# Reading a Nanobody Interface on Aspartate Carbamoyltransferase

The surface covered here joins the end of a short helix, polar and positively charged with a greasy edge, to loops rich in acidic and polar residues. It belongs to the regulatory chain of bacterial aspartate carbamoyltransferase, an enzyme of pyrimidine synthesis. The binder is a nanobody, a single antibody domain that grips mainly through three loops, CDR1 to CDR3. Every structure and outcome below is computed, not measured, so experiments could disagree.

Target sequence: MLEVTSIRKGIVLDHISSGNGLKIFNKLMLDRVDYPVVLLMNVSSKQMGRKDIIKIENNIDIDLDFLGLIDHHITVNVIEDNKIVSKKKVEIPKKVKGIFSCHNPRCITNFDDYVKPTFHLVSEKTLEYKCSYCEEITKYKL

Starting nanobody sequence: EVQLVESGGGLVQAGGSLRLSCVASGITVSDHRMAWYRQPPGNERDWVATIGPGFINYADSVKGRFTVSRDNAKNTLYLQMNSLEPEDTATYYCWDYNSRIWGQGTLVTVSS

Co-folded model of the target and the binder:
């Protein structure tokens, strides 16, 4: 049985779908930080059967919409003084602004400094988004 | 070709502030994982901060004092440095993880 010490201050990403923990770990570049990080893979979960968990001993600034593009099952727990002070469930974002550029090279958002790329969810099943400016359909890919 | 050009370095008194800029060409800053590193005189490059799609991460030694940001329209990465200390003296480098390209660096000297 694996035992892991609780953290005093930081963030716990819980209820990560099994297999997504390593992807998130790499996307957040947690192998390149100067504070402790724990990745638990394929542990038992009453909610999900199996899950991954990431424990981060620092208050990293993570956009919940970014996490939702990857895995909307995630619960983000903020820890201070060994206590959960905030608990938020990640959701599939309905609108995404400014996180990534439009893939259409002719989109005005790639040429006009005052126009930020904006995407609206068109299918939760396929995680497809529509650009608000050029109307191209795309998927966010890791 | 990918180029990263840092600017904004200089001499500043302890407690002061500076903003560094890294202008990119050949990449789209908003799509990349990019970082600031610094190399104190005679020492190895140390990680300072990383910014990527949906996250920002800081070294413990600079958290609360330094802020990374980017301006997608200008294709520029910034490092706002506040409450500077003599130990912040270093050449500061911009790094792009996706293309594995360094800038040439900009020198910051913090006097006591």
């Amino acid at each position: 049985m694996l035992e892991v010490t609780s953290i005093r201050k930081g963030i716990v990403l819980d209820h990560i779908s099994s297999g997504n923990g390593l992807k998130i770990f790499n996307k957040l570049m947690l192998d390149r930080v100067d504070y402790p990080v724990v990745l638990l893979m394929n542990v038992s979960s009453k909610q999900m059967g199996r899950k991954d968990i990431i424990k981060i001993e620092n208050n990293i600034d993570i956009d919940l919409d970014f996490l939702g593009l990857i895995d909307h099952h995630i619960t983000v727990n903020v820890i201070e003084d060994n206590k959960i002070v905030s608990k938020k469930k990640v959701e599939i974002p309905k609108k995404v602004k400014g996180i990534f550029s439009c893939h259409n090279p002719r989109c005005i958002t790639n040429f006009d400094d005052y126009v930020k790329p904006t995407f609206h969810l068109v299918s939760e099943k396929t995680l497809e988004y529509k650009c608000s400016y050029c109307e191209e359909i795309t998927k966010y890919k890791l | 070709e990918v180029q990263l050009v840092e600017s904004g370095g200089g001499l500043v008194q302890a407690g002061g502030s500076l903003r560094l800029s890294c202008v990119a060409s050949g990449i789209t800053v908003s799509d990349h994982r990019m970082a600031w590193y610094r190399q104190p005189p005679g020492n190895e490059r140390d990680w300072v901060a990383t910014i990527g799609p949906g996250f920002i991460n800081y070294a413990d030694s600079v958290k609360g004092r330094f802020t990374v940001s980017r301006d997608n329209a200008k294709n520029t990465l910034y490092l706002q440095m506040n409450s500077l200390e003599p130990e912040d003296t270093a050449t500061y480098y911009c790094w792009d993880y996706n293309s594995r390209i360094w800038g040439q660096g900009t020198l910051v000297t913090v006097s006591s």

Residues are numbered sequentially along each chain. In the starting model, the nanobody's Phe55 (CDR2) lies against target Lys27, Leu28 and Met29, while its Tyr97 (CDR3) covers target Met29 and Arg32. CDR2 also runs along target residues Asp61 to Asp63, pairing backbone to backbone through Gly54 and Ile56. This is the first working design; each mutant is compared with the working design of its moment.

## 1. Arg33Tyr

Is predicted binding to the target preserved in the Arg33Tyr mutant?

Prediction: No, it is greatly reduced, and the working design stays. Arg33, in CDR1, rests on target Met29 with its positive charge near target Lys27. The mutant's modelled pose is too uncertain to show what Tyr33 does. Losing a like-charge clash might have been expected to help, so the known contacts do not explain the result.

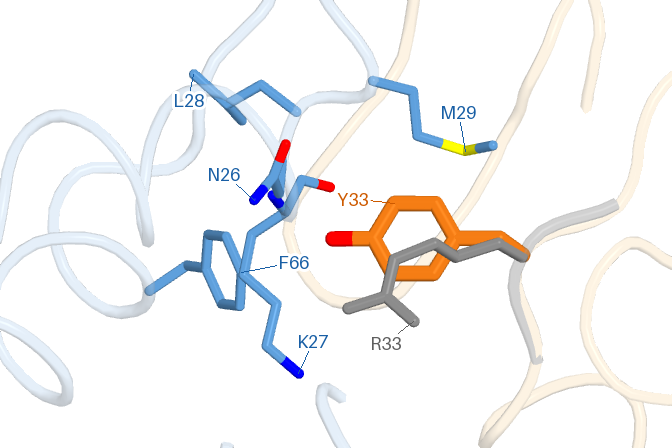
Arg33Tyr laid onto the earlier design's pose, with the old side chain gray, the new one orange, and target Asn26, Lys27, Leu28, Met29 and Phe66 blue. Throughout, dashed lines are the polar contacts of just the one model drawn; a bond that most other predictions lack is treated as absent in the text.

## 2. Arg33Met + Ala59Lys

Does Arg33Met + Ala59Lys undermine what the working design already does against the target?

Prediction: Yes, severely, so neither substitution is kept. Met33 would replace a charged side chain with a nonpolar one beside target Met29 and Lys27. Ala59, in CDR2, only grazes target Asp34, and Lys59 would bring a positive charge to that acidic neighbor. The model gives no reliable placement for either new side chain, and the pair cannot be separated.

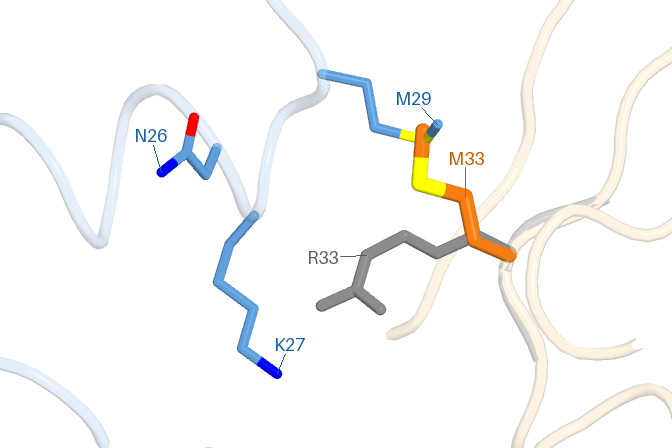
Arg33Met laid onto the earlier design's pose, with target Asn26, Lys27 and Met29.

## 3. Ile56Arg + Tyr58Asn

Rank the Ile56Arg + Tyr58Asn mutant against the working design: which is predicted to bind more strongly?

Prediction: The working design, by a wide margin; it remains the reference. Ile56, in CDR2, pairs its backbone with that of target Asp61, and nearby Tyr58 lightly touches target Asp34 and Tyr35. Arg56 could in principle attract acidic Asp61, but the mutant's pose is unresolved. One possible cost is the loss of Tyr58's aromatic ring, though the contacts cannot say which substitution matters.

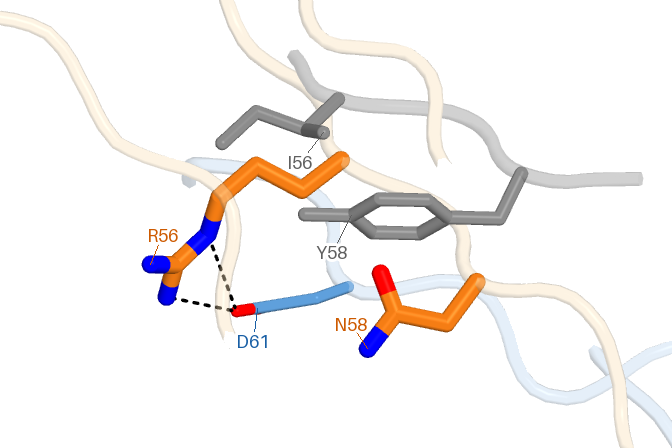
Ile56Arg and Tyr58Asn, with target Asp61.

## 4. Phe55Trp + Ala59Gln

Say Phe55Trp + Ala59Gln goes into the nanobody. Is the predicted result a gain, a loss, or no real change?

Prediction: A loss, plain but not among the most extreme, and the working design is unchanged. Phe55 covers target Lys27, Leu28 and Met29 from CDR2; Ala59 sits at the margin near target Asp34. Where Trp55 and Gln59 settle is unclear. Tryptophan is also aromatic but larger, so a tight fit around position 55 may be part of the problem.

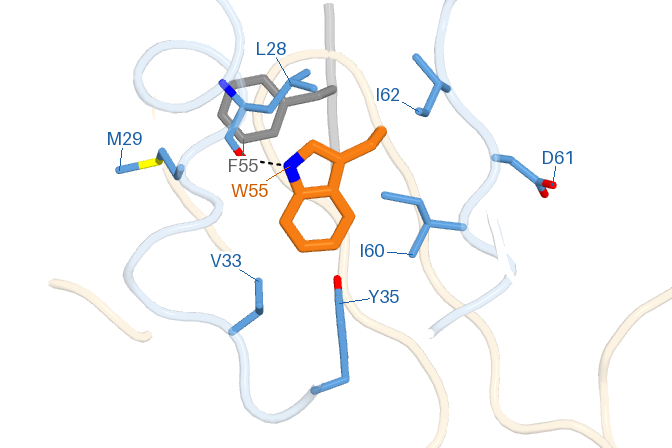
Phe55Trp, with target Leu28, Met29, Val33, Tyr35, Ile60, Asp61 and Ile62.

## 5. Thr50Ser + Ile56Val

Is the nanobody a worse predicted binder with Thr50Ser + Ile56Val than the working design is?

Prediction: No, it binds better, and both substitutions carry forward. In CDR2, Thr50 barely met target Met29; Ser50 now rests against it. Val56 keeps the backbone pairing with target Asp61 and adds side-chain contact there. Elsewhere, Arg33 gains a hydrogen bond to the backbone of target Asn26, while Trp47 and Asn57 both lie against target Tyr35. Both replacements are slightly smaller and similar in character, which may let the loop sit closer; their shares cannot be divided.

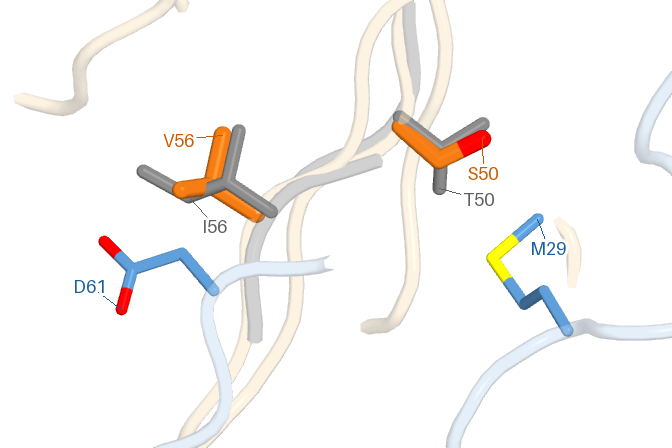
Ile56Val and Thr50Ser, with target Met29 and Asp61.

## 6. Gly54Arg + Tyr97Val

Does predicted binding survive in the Gly54Arg + Tyr97Val mutant?

Prediction: No, it falls sharply, and the working design holds its place. Gly54, in CDR2, pairs backbone to backbone with target Asp63; Tyr97, in CDR3, lies on target Met29. No dependable pose emerges for the mutant. Arg54 puts a long side chain where there was none, a likely source of crowding, but Val97 also removes an aromatic ring, so the blame is shared.

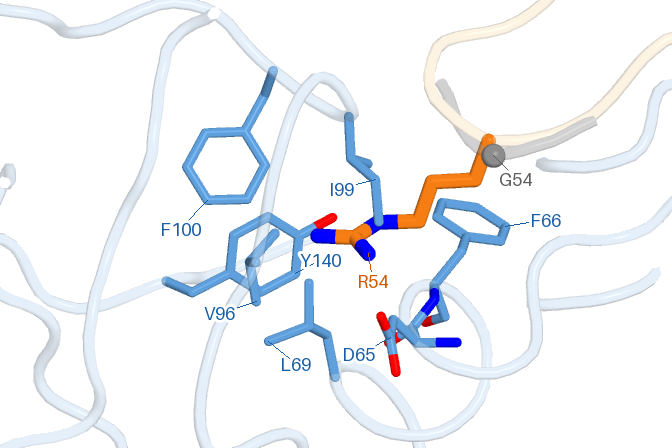
Gly54Arg laid onto the earlier design's pose, with target Asp65, Phe66, Leu69, Val96, Ile99, Phe100 and Tyr140.

## 7. Phe55Tyr

Does Phe55Tyr undermine or build on what the working design already does?

Prediction: It undermines it badly, and Phe55 stays. This substitution stands alone and adds a single hydroxyl to the ring facing target Lys27, Leu28 and Met29. The new contacts cannot be read with confidence. A plausible reason is that a polar group is poorly suited to the nonpolar side chains of Leu28 and Met29.

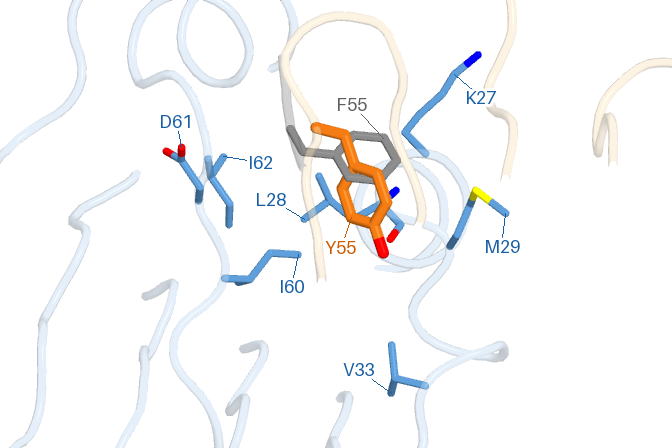
Phe55Tyr laid onto the earlier design's pose, with target Lys27, Leu28, Met29, Val33, Ile60, Asp61 and Ile62.

## 8. Ser50Thr + Trp95Arg

Which is predicted to bind more strongly, the Ser50Thr + Trp95Arg mutant or the working design?

Prediction: The working design binds more strongly, by a plain margin, and is retained. Thr50 still rests on target Met29, as Ser50 did. In CDR3, however, Trp95 gives up its contact with Met29, and Arg95 instead places its positive charge near target Arg32. Like-charge repulsion probably contributes, although the change at position 50 is not ruled out.

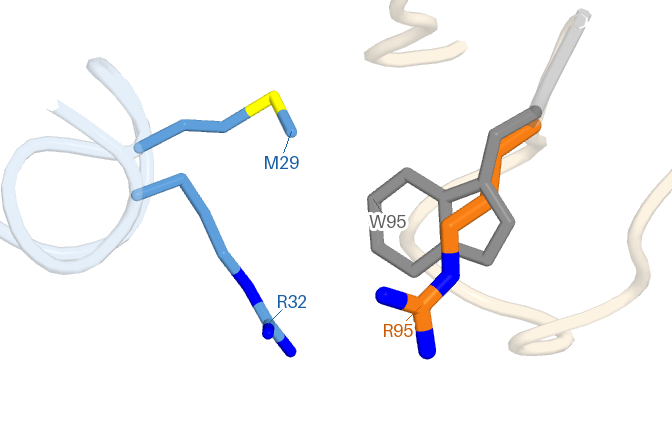
Trp95Arg, with target Met29 and Arg32.

## 9. Pro53Arg + Tyr97Gln

Suppose Pro53Arg + Tyr97Gln is built in. Predicted gain, loss, or neither?

Prediction: A large loss, so the working design continues as before. Pro53, in CDR2, lies against target Ile99, and Tyr97 in CDR3 against target Met29. The model cannot firmly place the replacements. Both swap a side chain suited to nonpolar contact for a more polar one, which may weaken these two patches, but neither effect is isolated.

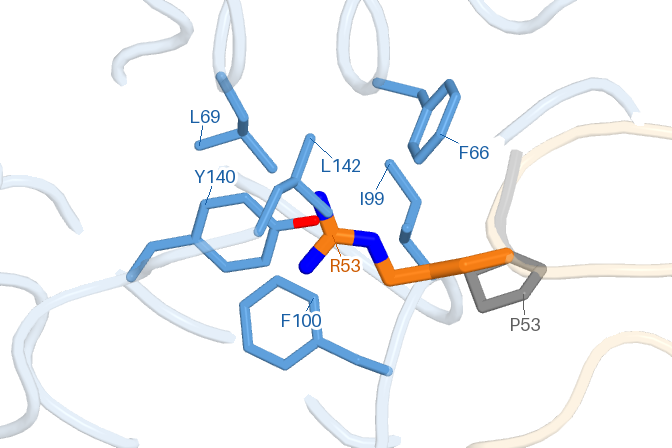
Pro53Arg laid onto the earlier design's pose, with target Phe66, Leu69, Ile99, Phe100, Tyr140 and Leu142.

## 10. Gly54Asp + Trp95Gln

With Gly54Asp + Trp95Gln, is the nanobody predicted to bind worse than the working design?

Prediction: Yes, far worse, and neither substitution is adopted. Gly54 pairs with the backbone of target Asp63, so Asp54 would bring a negative charge close to another. Trp95 offers its broad ring system to target Met29, which Gln95 lacks. Charge repulsion is a reasonable suspect, but the uncertain pose leaves the two changes entangled.

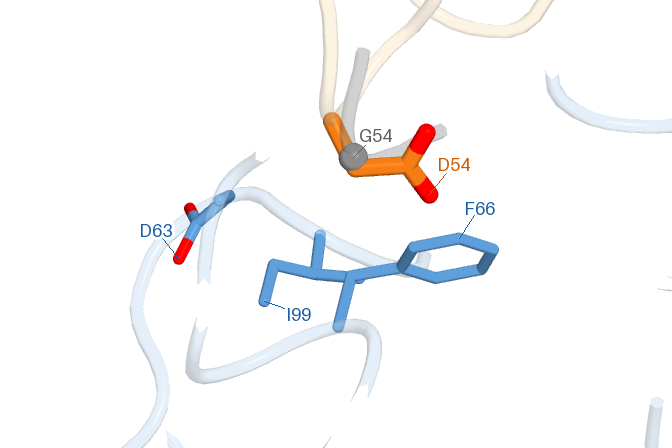
Gly54Asp, with target Asp63, Phe66 and Ile99.

## 11. Gly54Ala + Asn57Lys

Is predicted binding retained in the Gly54Ala + Asn57Lys mutant?

Prediction: No, it drops heavily, leaving the working design in place. Ala54 adds only a methyl group beside target Asp63. Asn57, also in CDR2, hydrogen-bonds to target Tyr35 and lies against Tyr35 and Ile60; Lys57 is longer and charged. That charge may suit Ile60 poorly, but the new arrangement is not resolved and either substitution could be responsible.

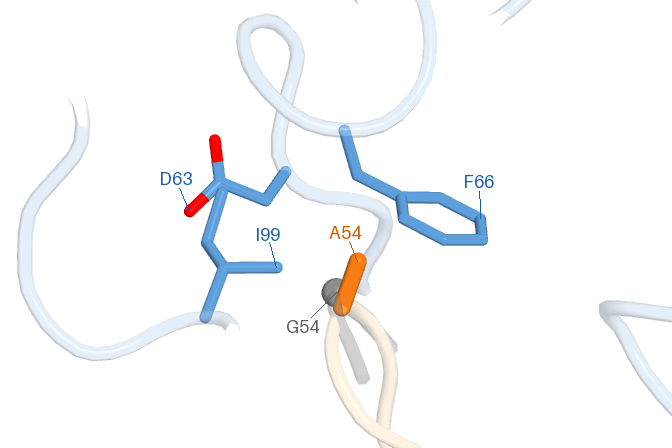
Gly54Ala laid onto the earlier design's pose, with target Asp63, Phe66 and Ile99.

## 12. Gly54Met + Asn57Trp

Does Gly54Met + Asn57Trp strengthen or undermine the working design's predicted grip?

Prediction: It undermines it strongly, and Gly54 and Asn57 both remain. Here the additions are bulky and mostly nonpolar: Met54 near target Asp63, and Trp57 near target Tyr35 and Ile60. The resulting contacts are not trustworthy enough to read. Excess size is a likely factor, without showing at which position it counts.

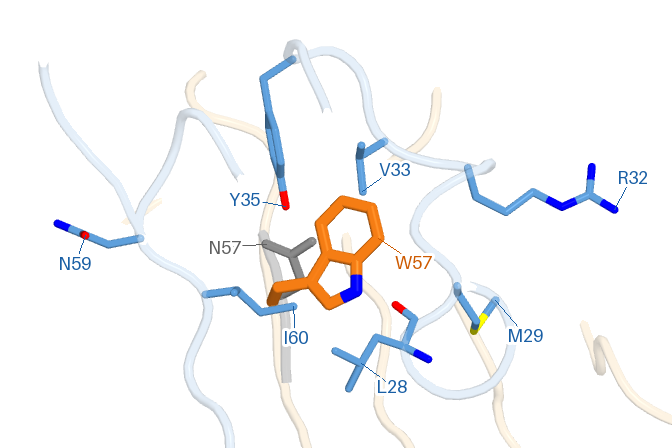
Asn57Trp laid onto the earlier design's pose, with target Leu28, Met29, Arg32, Val33, Tyr35, Asn59 and Ile60.

## 13. Arg100Leu

Rank the Arg100Leu mutant against the working design: which has the stronger predicted binding?

Prediction: The working design, by far, so Arg100 stays. This CDR3 residue holds its positive charge near that of target Arg32, and Leu100 would remove the apparent repulsion. Even so, the prediction worsens and the pose becomes unreliable. The visible contacts do not explain why.

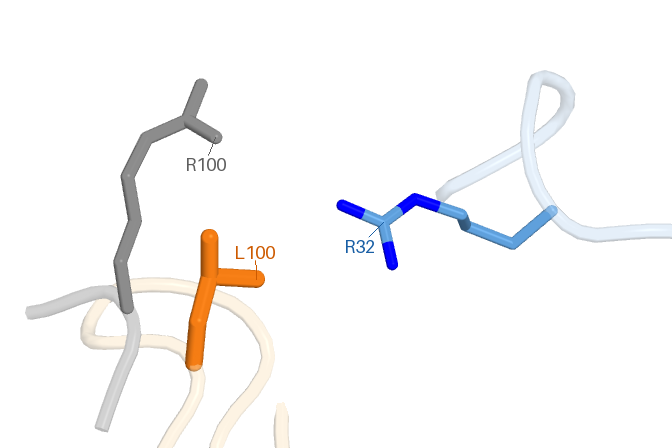
Arg100Leu, with target Arg32.

## 14. His32Ser

Say His32Ser is introduced into CDR1. Predicted gain, loss, or no real change?

Prediction: A large gain, and Ser32 joins the working design. Neither His32 nor Ser32 holds a steady contact with the target. The differences appear elsewhere: the nanobody's framework residue Tyr37 gains a hydrogen bond to target Arg32, and Tyr97 now also lies against Arg32. The smaller side chain may let its neighbors shift, but the contacts do not prove it.

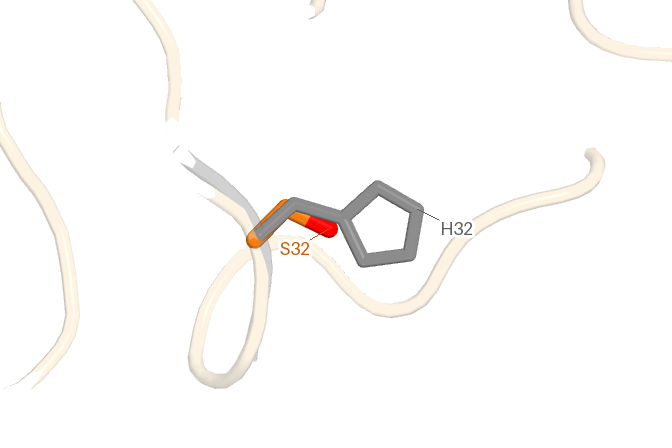
His32Ser, with no target residue close enough to be drawn.

## 15. Tyr97Arg + Asn98Asp

Is the nanobody a worse predicted binder after Tyr97Arg + Asn98Asp?

Prediction: No, it binds better, and both substitutions are kept. In CDR3, Tyr97 lay on target Met29 and Arg32. Arg97 keeps the Met29 contact and forms a salt bridge with target Asp31, although it also sits near the like charge of Arg32. Asp98 has no steady target contact, as was true of Asn98, and Arg100 is no longer close to Arg32. The new salt bridge probably helps, but Asp98's share is unknown.

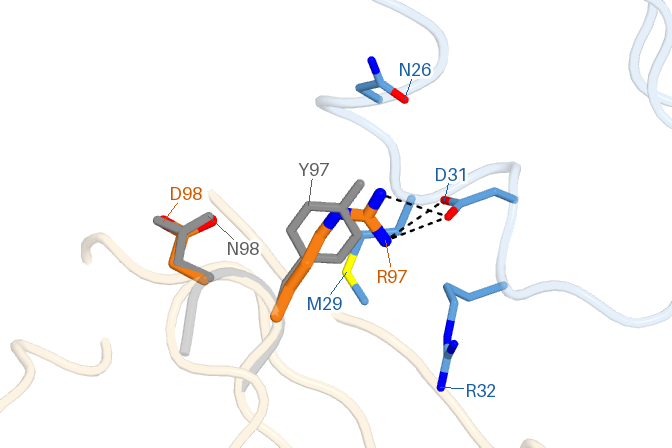
Tyr97Arg and Asn98Asp, with target Asn26, Met29, Asp31 and Arg32.

## The final design

The last mutant is the best overall, predicted to bind far better than the starting nanobody, with a confident modelled interface. It carries His32Ser, Thr50Ser, Ile56Val, Tyr97Arg and Asn98Asp.

Final nanobody sequence: EVQLVESGGGLVQAGGSLRLSCVASGITVSDSRMAWYRQPPGNERDWVASIGPGFVNYADSVKGRFTVSRDNAKNTLYLQMNSLEPEDTATYYCWDRDSRIWGQGTLVTVSS

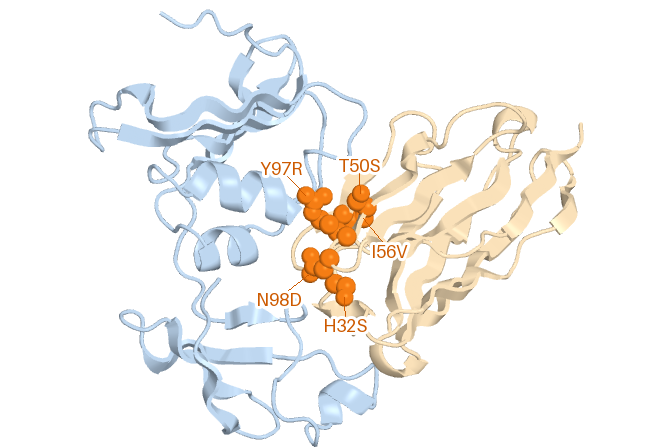
The whole final complex, target pale blue and nanobody pale orange, with the side chains that differ from the start as orange spheres.

## What this target wants from a binder

The predictions favor a snug, largely nonpolar patch over target Leu28 and Met29. Phenylalanine at binder position 55 is the clearest requirement: tyrosine alone fails badly, and tryptophan also loses, though alongside another change. Trp95 supports the same patch; its arginine and glutamine replacements lose, each in company.

Along target Asp61 to Asp63, the predictions favor a compact CDR2. Glycine at 54 looks important, since all four replacements fare far worse, though each was paired. Small residues at 50 and 56 do well together, and Asn57 and Pro53 are best left alone, again on paired evidence.

Charge needs care. Arg97 can reach target Asp31, but its benefit is known only alongside Asp98, and Arg95 appears to face target Arg32 unfavorably. Still, removing a positive charge is no safe remedy: Arg33 and Arg100 both sat near like charges, yet replacing either was predicted to be costly. Finally, Ser32 shows that a residue without direct contact can matter greatly. The predictions favor keeping the greasy center tight, matching charge at the edge, and avoiding added bulk in CDR2.